A binder at this site had to cover greasy valine, leucine, isoleucine and methionine side chains while also accommodating the glutamates and lysines beside them, on a mostly helical surface. The target was a nucleotide modification associated domain-containing protein from Gottschalkiaceae, and the binder was a nanobody. All structures and binding effects here were computed rather than measured, and could be mistaken.

Target: MIEFVEDSEEADNVYVDNNYTYVDNDKIRLHEGICKSLNHMYRAKNADYGDSFTKVREEYPNVVLIHLMEKIERLKTIDKNMTTKVDESREDTLKDIANYCIMELVEMQMENK

Starting nanobody: EVQLVESGGGLVQPGGSLRLSCAASGSIIRPDVQAWYRQAPGKGRELVAGITRSGSTLYADSVKGRFTISRDNAKNTLYLQMNSLRPEDTAVYYCAFLASPDGSDDRHLYWGQGTLVTVSS

Here is the predicted structure of the unmutated complex.
Amino acid sequence: MIEFVEDSEEADNVYVDNNYTYVDNDKIRLHEGICKSLNHMYRAKNADYGDSFTKVREEYPNVVLIHLMEKIERLKTIDKNMTTKVDESREDTLKDIANYCIMELVEMQMENK
Amino acid sequence: EVQLVESGGGLVQPGGSLRLSCAASGSIIRPDVQAWYRQAPGKGRELVAGITRSGSTLYADSVKGRFTISRDNAKNTLYLQMNSLRPEDTAVYYCAFLASPDGSDDRHLYWGQGTLVTVSS
Repeated sequence: MIEFVEDSEEADNVYVDNNYTYVDNDKIRLHEGICKSLNHMYRAKNADYGDSFTKVREEYPNVVLIHLMEKIERLKTIDKNMTTKVDESREDTLKDIANYCIMELVEMQMENK
Repeated sequence: EVQLVESGGGLVQPGGSLRLSCAASGSIIRPDVQAWYRQAPGKGRELVAGITRSGSTLYADSVKGRFTISRDNAKNTLYLQMNSLRPEDTAVYYCAFLASPDGSDDRHLYWGQGTLVTVSS
């Protein structure tokens, strides 16, 4: 049994447990912040993303692949049109990809309940 | 309102070939992704092949090397060339288009009613 212990208070995102070592806390902090941002995006679109995705997925398993193909196509278009405005569009597209992946994982976990 | 109509299904012997077509009726929105699904008797639907606006393709492992997805942009028609057909390819085949109904970022998945492919000696 692996126990999680949170008794180190002076290090930012440093964890101490039996099976892990210290890692770069700047990357851990950024990763966590991006995940929170993705959750906020999901909450804002919850009724549109969650319910409609679930219903289509029941009829068309792996529909997430269709959506990911569309987002990858958009990334390829953005990369061909390299401008300063494209950086914000690129980040938004990457966040959409990540949320589609997370939404599929949520559906898989809901099926295990 | 877009309606998708599949055609080209039928009965074919193992090792044979068929070409499926999918035509859109109604107002045409440039699809971002076009795909073929299939549903074998007693099974759920599965993704067979997909193609993006730029021509990038995806294939299920079970059909790779035997099936070719393509389209004719001038006719707004999607195709699936199926070669070296096997009894396990027997299924109802459905096309699906991921497209914006009005050119916005809102994407809808449109699908047809299917065409039956039977591979049997």

Numbering runs sequentially along each chain, with no antibody scheme. Changes are always in the binder, and the parent is the best design so far.

## Step 1

The changes were Q to M at position 34 (CDR1), R to A at 53 (CDR2) and L to F at 109 (CDR3). Q34 had no steady contact, R53 grazed target E73, and L109 brushed target V56, Y60, V63 and I66. Predicted engagement intensified greatly, making this the parent.

F109 packed against target V56, Y60 and V63, while M34 and A53 made no steady contact. The ring probably filled that hydrophobic patch better, though its contribution was not isolated.

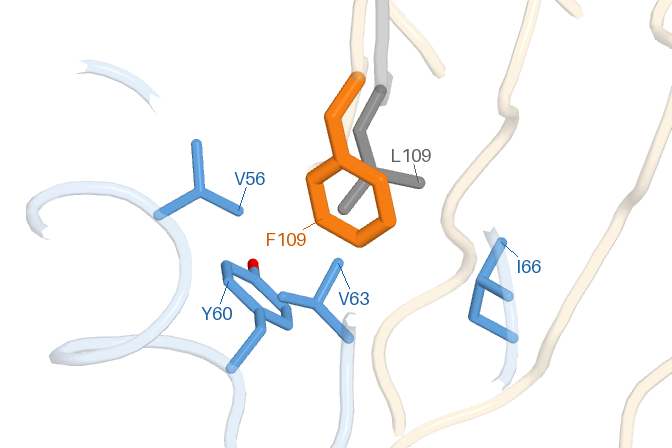
L to F at 109 beside target V56, Y60, V63 and I66, with the old side chain gray, the new orange and target residues blue. Throughout, dashed lines are the polar contacts of just the one model drawn; the description keeps to bonds found in a majority of the models.

## Step 2

Next came D to K at position 32 (CDR1), S to G at 54 and P to H at 101. D32 lay against like-charged target E70, S54 hydrogen-bonded to target E73, and P101 had no steady contact. The predicted verdict was an improvement, and this became the parent.

K32 still packed on E70, G54 bonded to E73 through its backbone, and H101 stayed uninvolved. Removing the acid-acid repulsion plausibly helped.

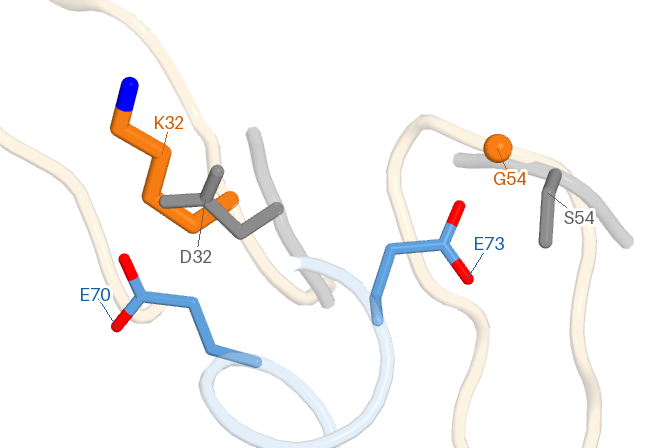
D to K at 32 and S to G at 54, with target E70 and E73.

## Step 3

This step made K to Y at position 32, I to L at 51 and D to E at 106. K32 packed on target E70, I51 skimmed target M69, and D106 had no steady partner. The result was likely a poorer binder than the parent.

The new residues made similar contacts, but binder R107 stopped packing on E70. Losing positive charge near that glutamate may have mattered.

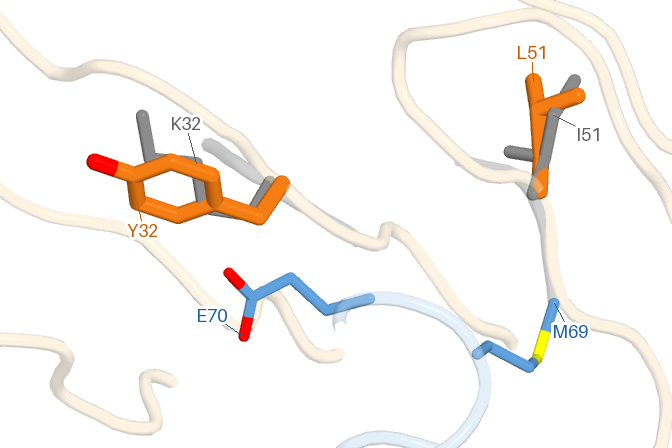
K to Y at 32 and I to L at 51, with target M69 and E70.

## Step 4

The changes were T to F at position 52, S to E at 56 and D to A at 106. T52 rested on target M69 and E73, S56 hydrogen-bonded to E73, and D106 was unengaged. If these were made, binding would probably be badly compromised.

No reliable complex emerged. A ring could have crowded the helix, and the new acid could have repelled E73.

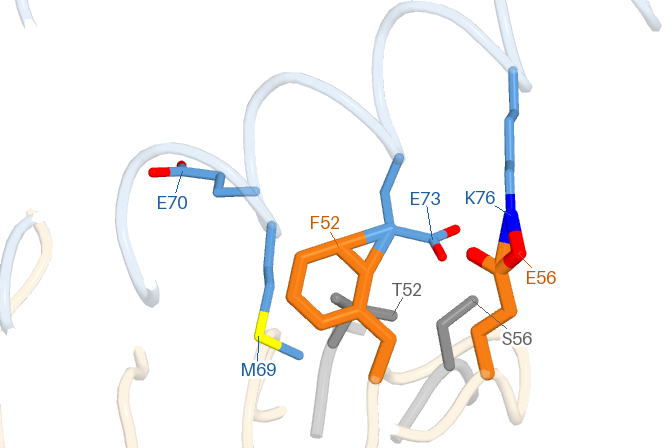
T to F at 52 and S to E at 56, with target M69, E70, E73 and K76.

## Step 5

Here G went to R at position 54, L to Y at 98 (CDR3) and F to Y at 109. G54 bonded to target E73, L98 contacted target I66, H67 and E70, and F109 covered the V56 patch. As modeled, the set severely impaired binding.

The binder's placement became uncertain. Burying hydroxyls against greasy surface may have been costly.

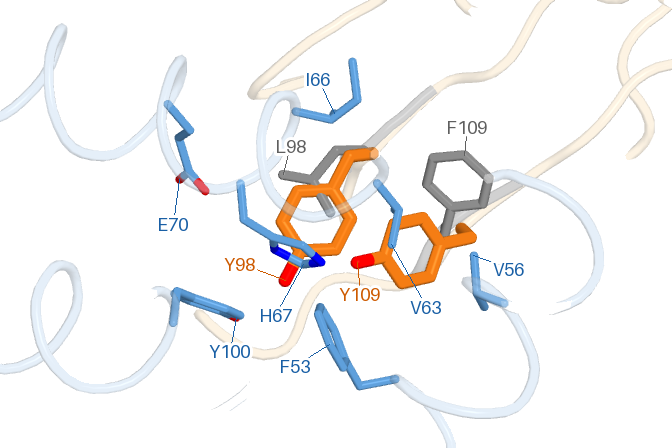
L to Y at 98 and F to Y at 109, overlaid on the parent's pose near target V56, V63, I66 and H67.

## Step 6

The binder was modified by V to Y at position 33 (CDR1), T to L at 57 and L to V at 58. V33 sat on target I66, M69 and E70, while T57 grazed M69 and L58 packed against it. Predicted affinity fell sharply.

No dependable pose remained. Tyrosine may have been too big for valine's central seat.

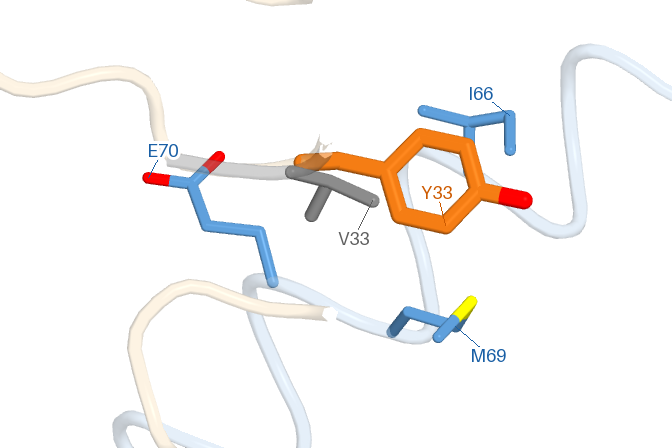
V to Y at 33, overlaid on the parent's pose with target I66, M69 and E70.

## Step 7

This step made T to A at position 52, S to M at 56 and D to P at 102. T52 touched target M69 and E73, S56 hydrogen-bonded to E73, and D102 had no steady contact. Modeled engagement strengthened, giving a new parent.

A52 packed on E73, M56 spread across target M69, I72 and E73, and P102 stayed uninvolved. The backbones of binder A53, G55 and M56 joined G54 in bonding to E73. Smaller alanine perhaps let CDR2 close around the carboxylate while methionine added hydrophobic cover.

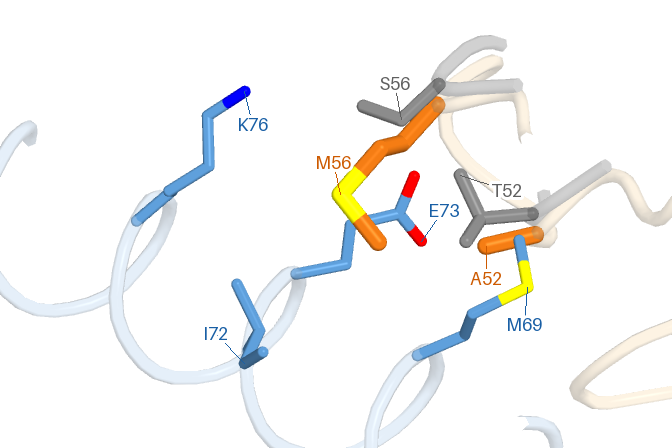
T to A at 52 and S to M at 56, with target M69, I72, E73 and K76.

## Step 8

Next were G to Y at position 55, L to W at 58 and L to H at 98. G55 bonded to target E73, L58 lay on target M69, and L98 on target I66 and H67. In summary, a large predicted setback.

The complex could not be placed confidently. Added bulk may have disturbed CDR2, and histidine offered I66 a more polar neighbor.

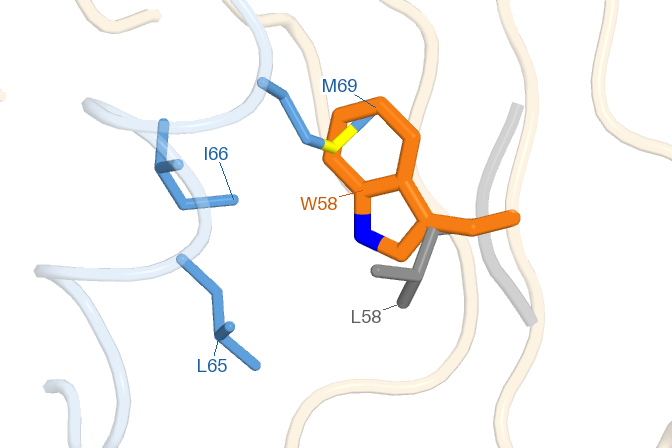
L to W at 58, overlaid on the parent's pose with target L65, I66 and M69.

## Step 9

The changes were G to D at position 50, G to A at 55 and R to K at 107. G50 skimmed target M69, G55 bonded to target E73, and R107 salt-bridged target E70 near like-charged K71. This was likely a much poorer binder.

No convincing pose appeared. An acid beside M69 seemed unfavorable, and the turn may have needed glycine at 55.

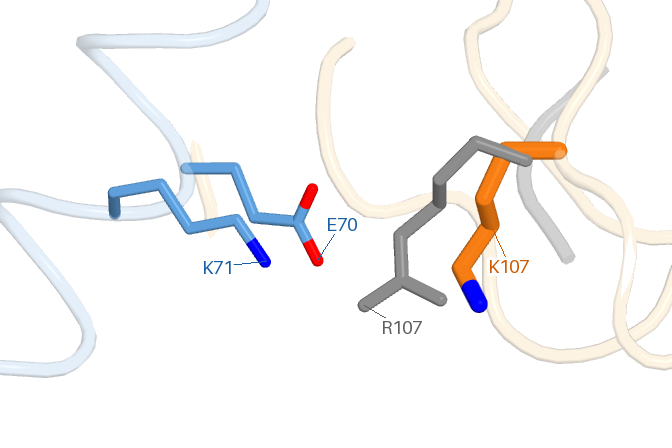
R to K at 107, overlaid on the parent's pose with target E70 and K71.

## Step 10

Here I went to V at position 51, G to A at 54 and R to Y at 107. I51 grazed target M69, G54 bonded to target E73, and R107 paired with target E70. With these changes, binding would probably be weakened.

A54 kept the backbone bond and added packing on E73. Y107 touched E70 without a salt bridge, a loss that may have outweighed relieving repulsion from target K71.

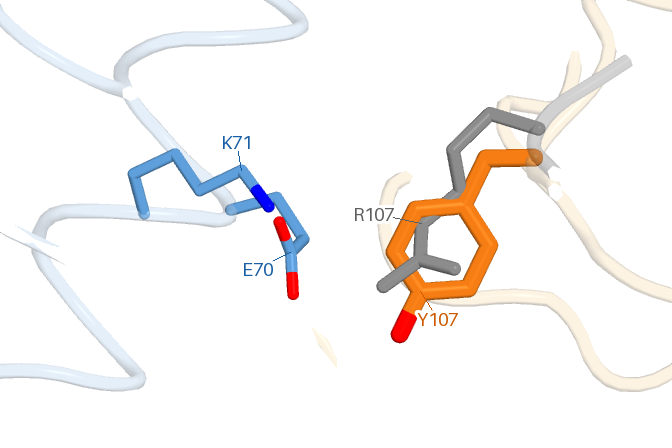
R to Y at 107, with target E70 and K71.

## Step 11

This step made A to P at position 52, G to F at 54 and L to I at 58. A52 and G54 met target E73, and L58 met target M69. In the model, binding appeared heavily impaired.

The docking was unreliable. Proline could have distorted the loop around E73.

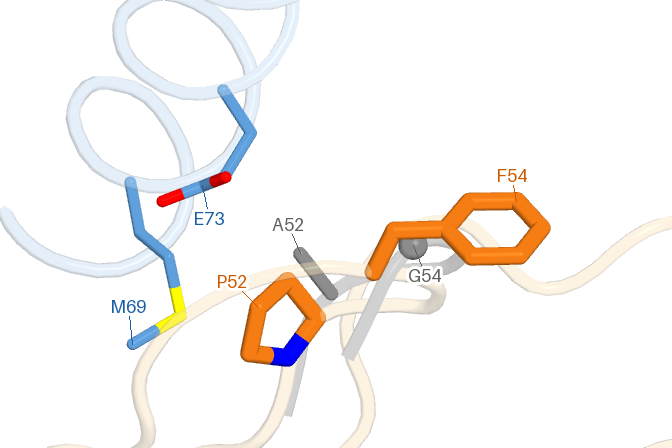
A to P at 52 and G to F at 54, with target M69 and E73.

## Step 12

The changes were M to A at position 56, R to D at 107 and F to L at 109. M56 covered target M69, I72 and E73, R107 paired with target E70, and F109 packed on target V56 and V63. Computed affinity dropped steeply.

A56 and L109 made only glancing contacts, D107 faced like-charged E70, and binder A53 and G55 lost their bonds to E73. Thinner packing and repulsion probably compounded each other.

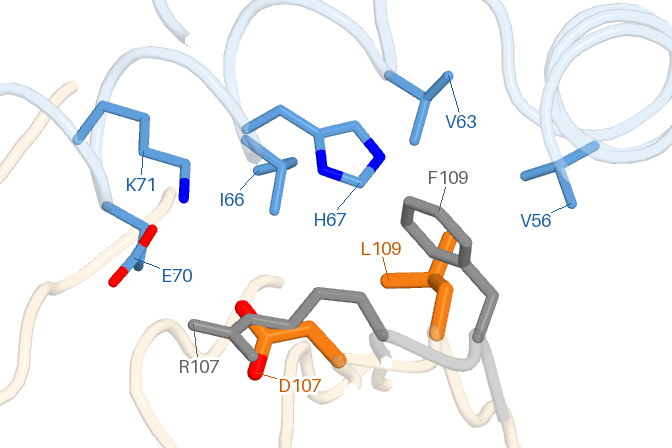
R to D at 107 and F to L at 109, with target V56, V63, E70 and K71.

## Step 13

Next came A to K at position 35, T to M at 57 and F to W at 109. A35 brushed target I66, T57 brushed target M69, and F109 lay on target V56 and V63. Predicted engagement waned drastically.

No trustworthy pose resulted. Lysine may have buried a charge beside I66, or tryptophan overfilled its patch.

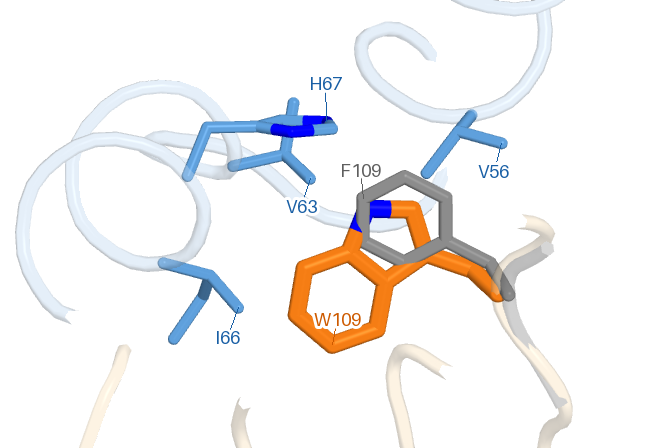
F to W at 109, overlaid on the parent's pose with target V56, V63, I66 and H67.

## Step 14

Here G went to M at position 50, A to Y at 53 and L to F at 98. G50 skimmed target M69, A53 bonded to target E73, and L98 contacted target I66 and H67. The prediction amounted to a setback.

M50 packed on target L65, I66 and M69, and F98 also reached E70, but binder positions 53 to 55 lost their backbone bonds to E73. Extra packing apparently could not compensate.

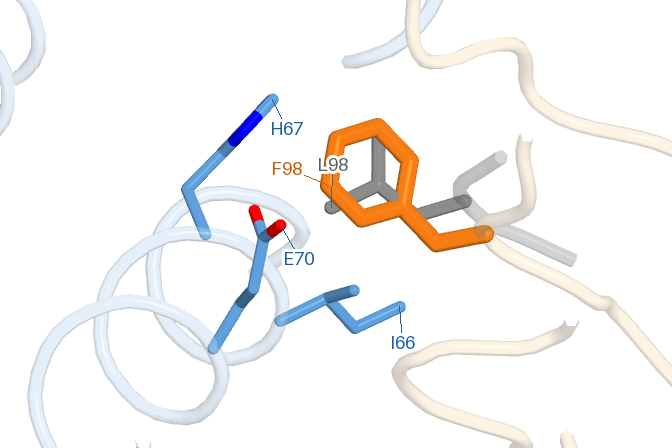
L to F at 98, with target I66, H67 and E70.

## Step 15

This step made V to M at position 33, G to N at 54 and F to Q at 109. V33 contacted target I66, M69 and E70, G54 target E73, and F109 target V56 and V63. The variant was likely far weaker than the parent.

Its pose was unresolved. Polar glutamine seemed a poor partner for two valines.

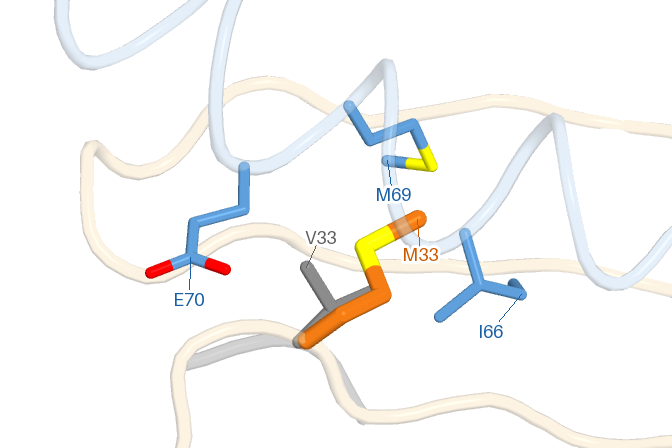
V to M at 33, overlaid on the parent's pose with target I66, M69 and E70.

## Step 16

The changes were G to S at position 50, L to D at 98 and F to M at 109. G50 grazed target M69, L98 covered target I66 and H67, and F109 target V56 and V63. If made, they would probably undermine binding severely.

No credible complex formed. Aspartate may have suffered between greasy I66 and acidic E70 on the target.

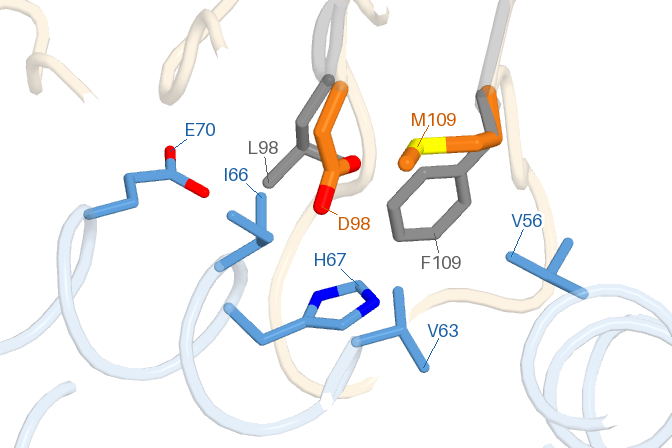
L to D at 98 and F to M at 109, overlaid on the parent's pose with target V56, V63, I66, H67 and E70.

## Step 17

Next were V to L at position 33, A to S at 52 and G to D at 54. V33 sat on target I66, M69 and E70, while A52 and G54 met target E73. Modeled binding was greatly impaired.

Placement was again uncertain. Aspartate could have repelled E73, and leucine may have outgrown position 33.

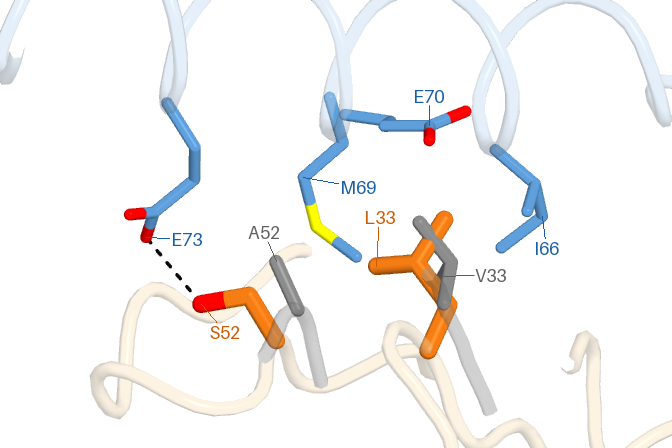
V to L at 33 and A to S at 52, overlaid on the parent's pose with target I66, M69, E70 and E73.

## Step 18

The binder received G to S at position 50, A to V at 53 and L to V at 98. G50 skimmed target M69, A53 bonded to target E73, and L98 touched target I66 and H67. Its predicted affinity plunged.

Without a dependable pose, contacts could not explain why these modest changes cost so much.

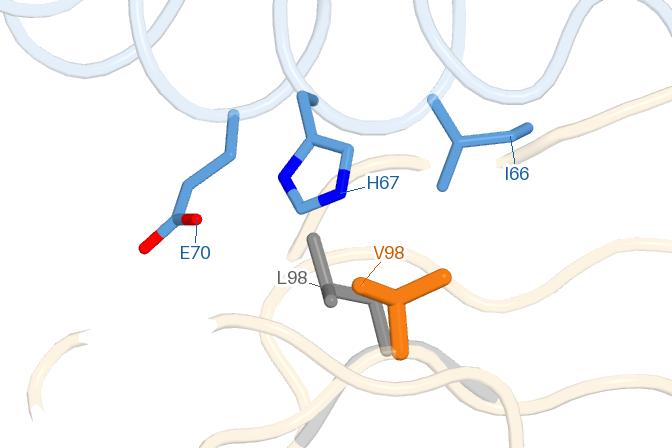
L to V at 98, overlaid on the parent's pose with target I66, H67 and E70.

## Step 19

Here G went to L at position 54, T to N at 57 and F to L at 109. G54 bonded to target E73, T57 grazed target M69, and F109 packed on target V56 and V63. Predicted engagement waned.

L54 kept the backbone bond and packed on E73, so bulk alone did not exclude binding there. L109 contacted target V56 and Y60 instead of V63, and binder Y37 left target P61. Poorer filling of that patch may have contributed.

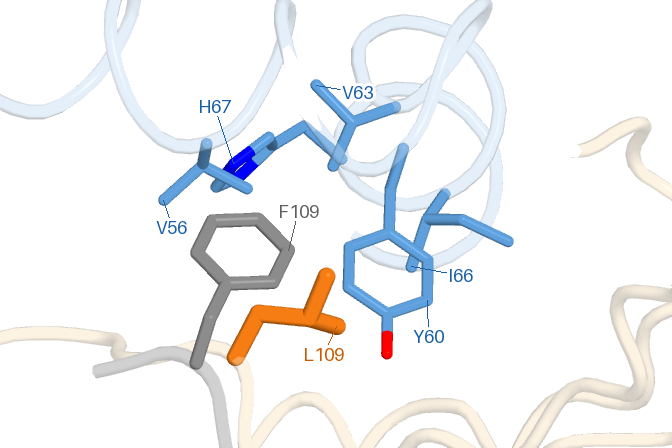
F to L at 109, with target V56, Y60, V63, I66 and H67.

## What the predictions favor

The best design came from step 7 and carried the changes of steps 1, 2 and 7. It was predicted to bind far better than the start, with a moderately confident interface.

Final nanobody: EVQLVESGGGLVQPGGSLRLSCAASGSIIRPKVMAWYRQAPGKGRELVAGIAAGGMTLYADSVKGRFTISRDNAKNTLYLQMNSLRPEDTAVYYCAFLASHPGSDDRHFYWGQGTLVTVSS

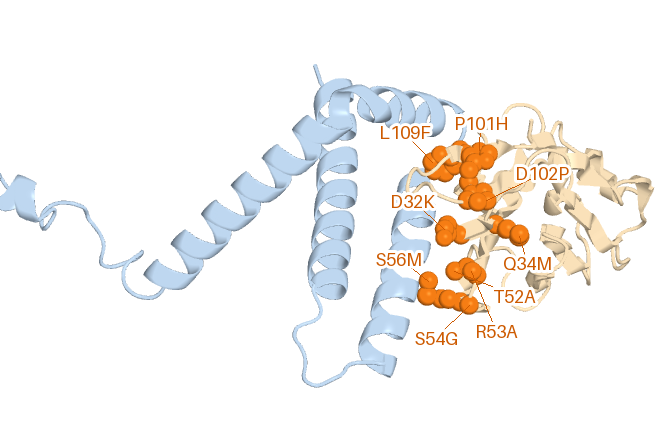
The final complex, with the target pale blue, the binder pale orange and side chains differing from the start as orange spheres.

Because changes came in threes, single-position preferences remain inferences. The predictions favored fitted hydrophobic cover from the binder: F109 on target V56 and V63, V33 and L98 around target I66, and M56 and L58 on target M69. Unchanged framework residues Y37, R45, L47 and W111 covered target Y60, P61, L65 and I66.

The target's glutamates favored different partners. E70 suited positive K32 and R107, whereas E73 suited backbone hydrogen bonds from a compact CDR2 turn, with alanines at 52 and 53 and glycines at 54 and 55. The predictions argued against acids near either glutamate, polar groups on the greasy patches, larger residues at 33, replacing L58 or F109, and extra packing bought at the expense of the bonds to E73.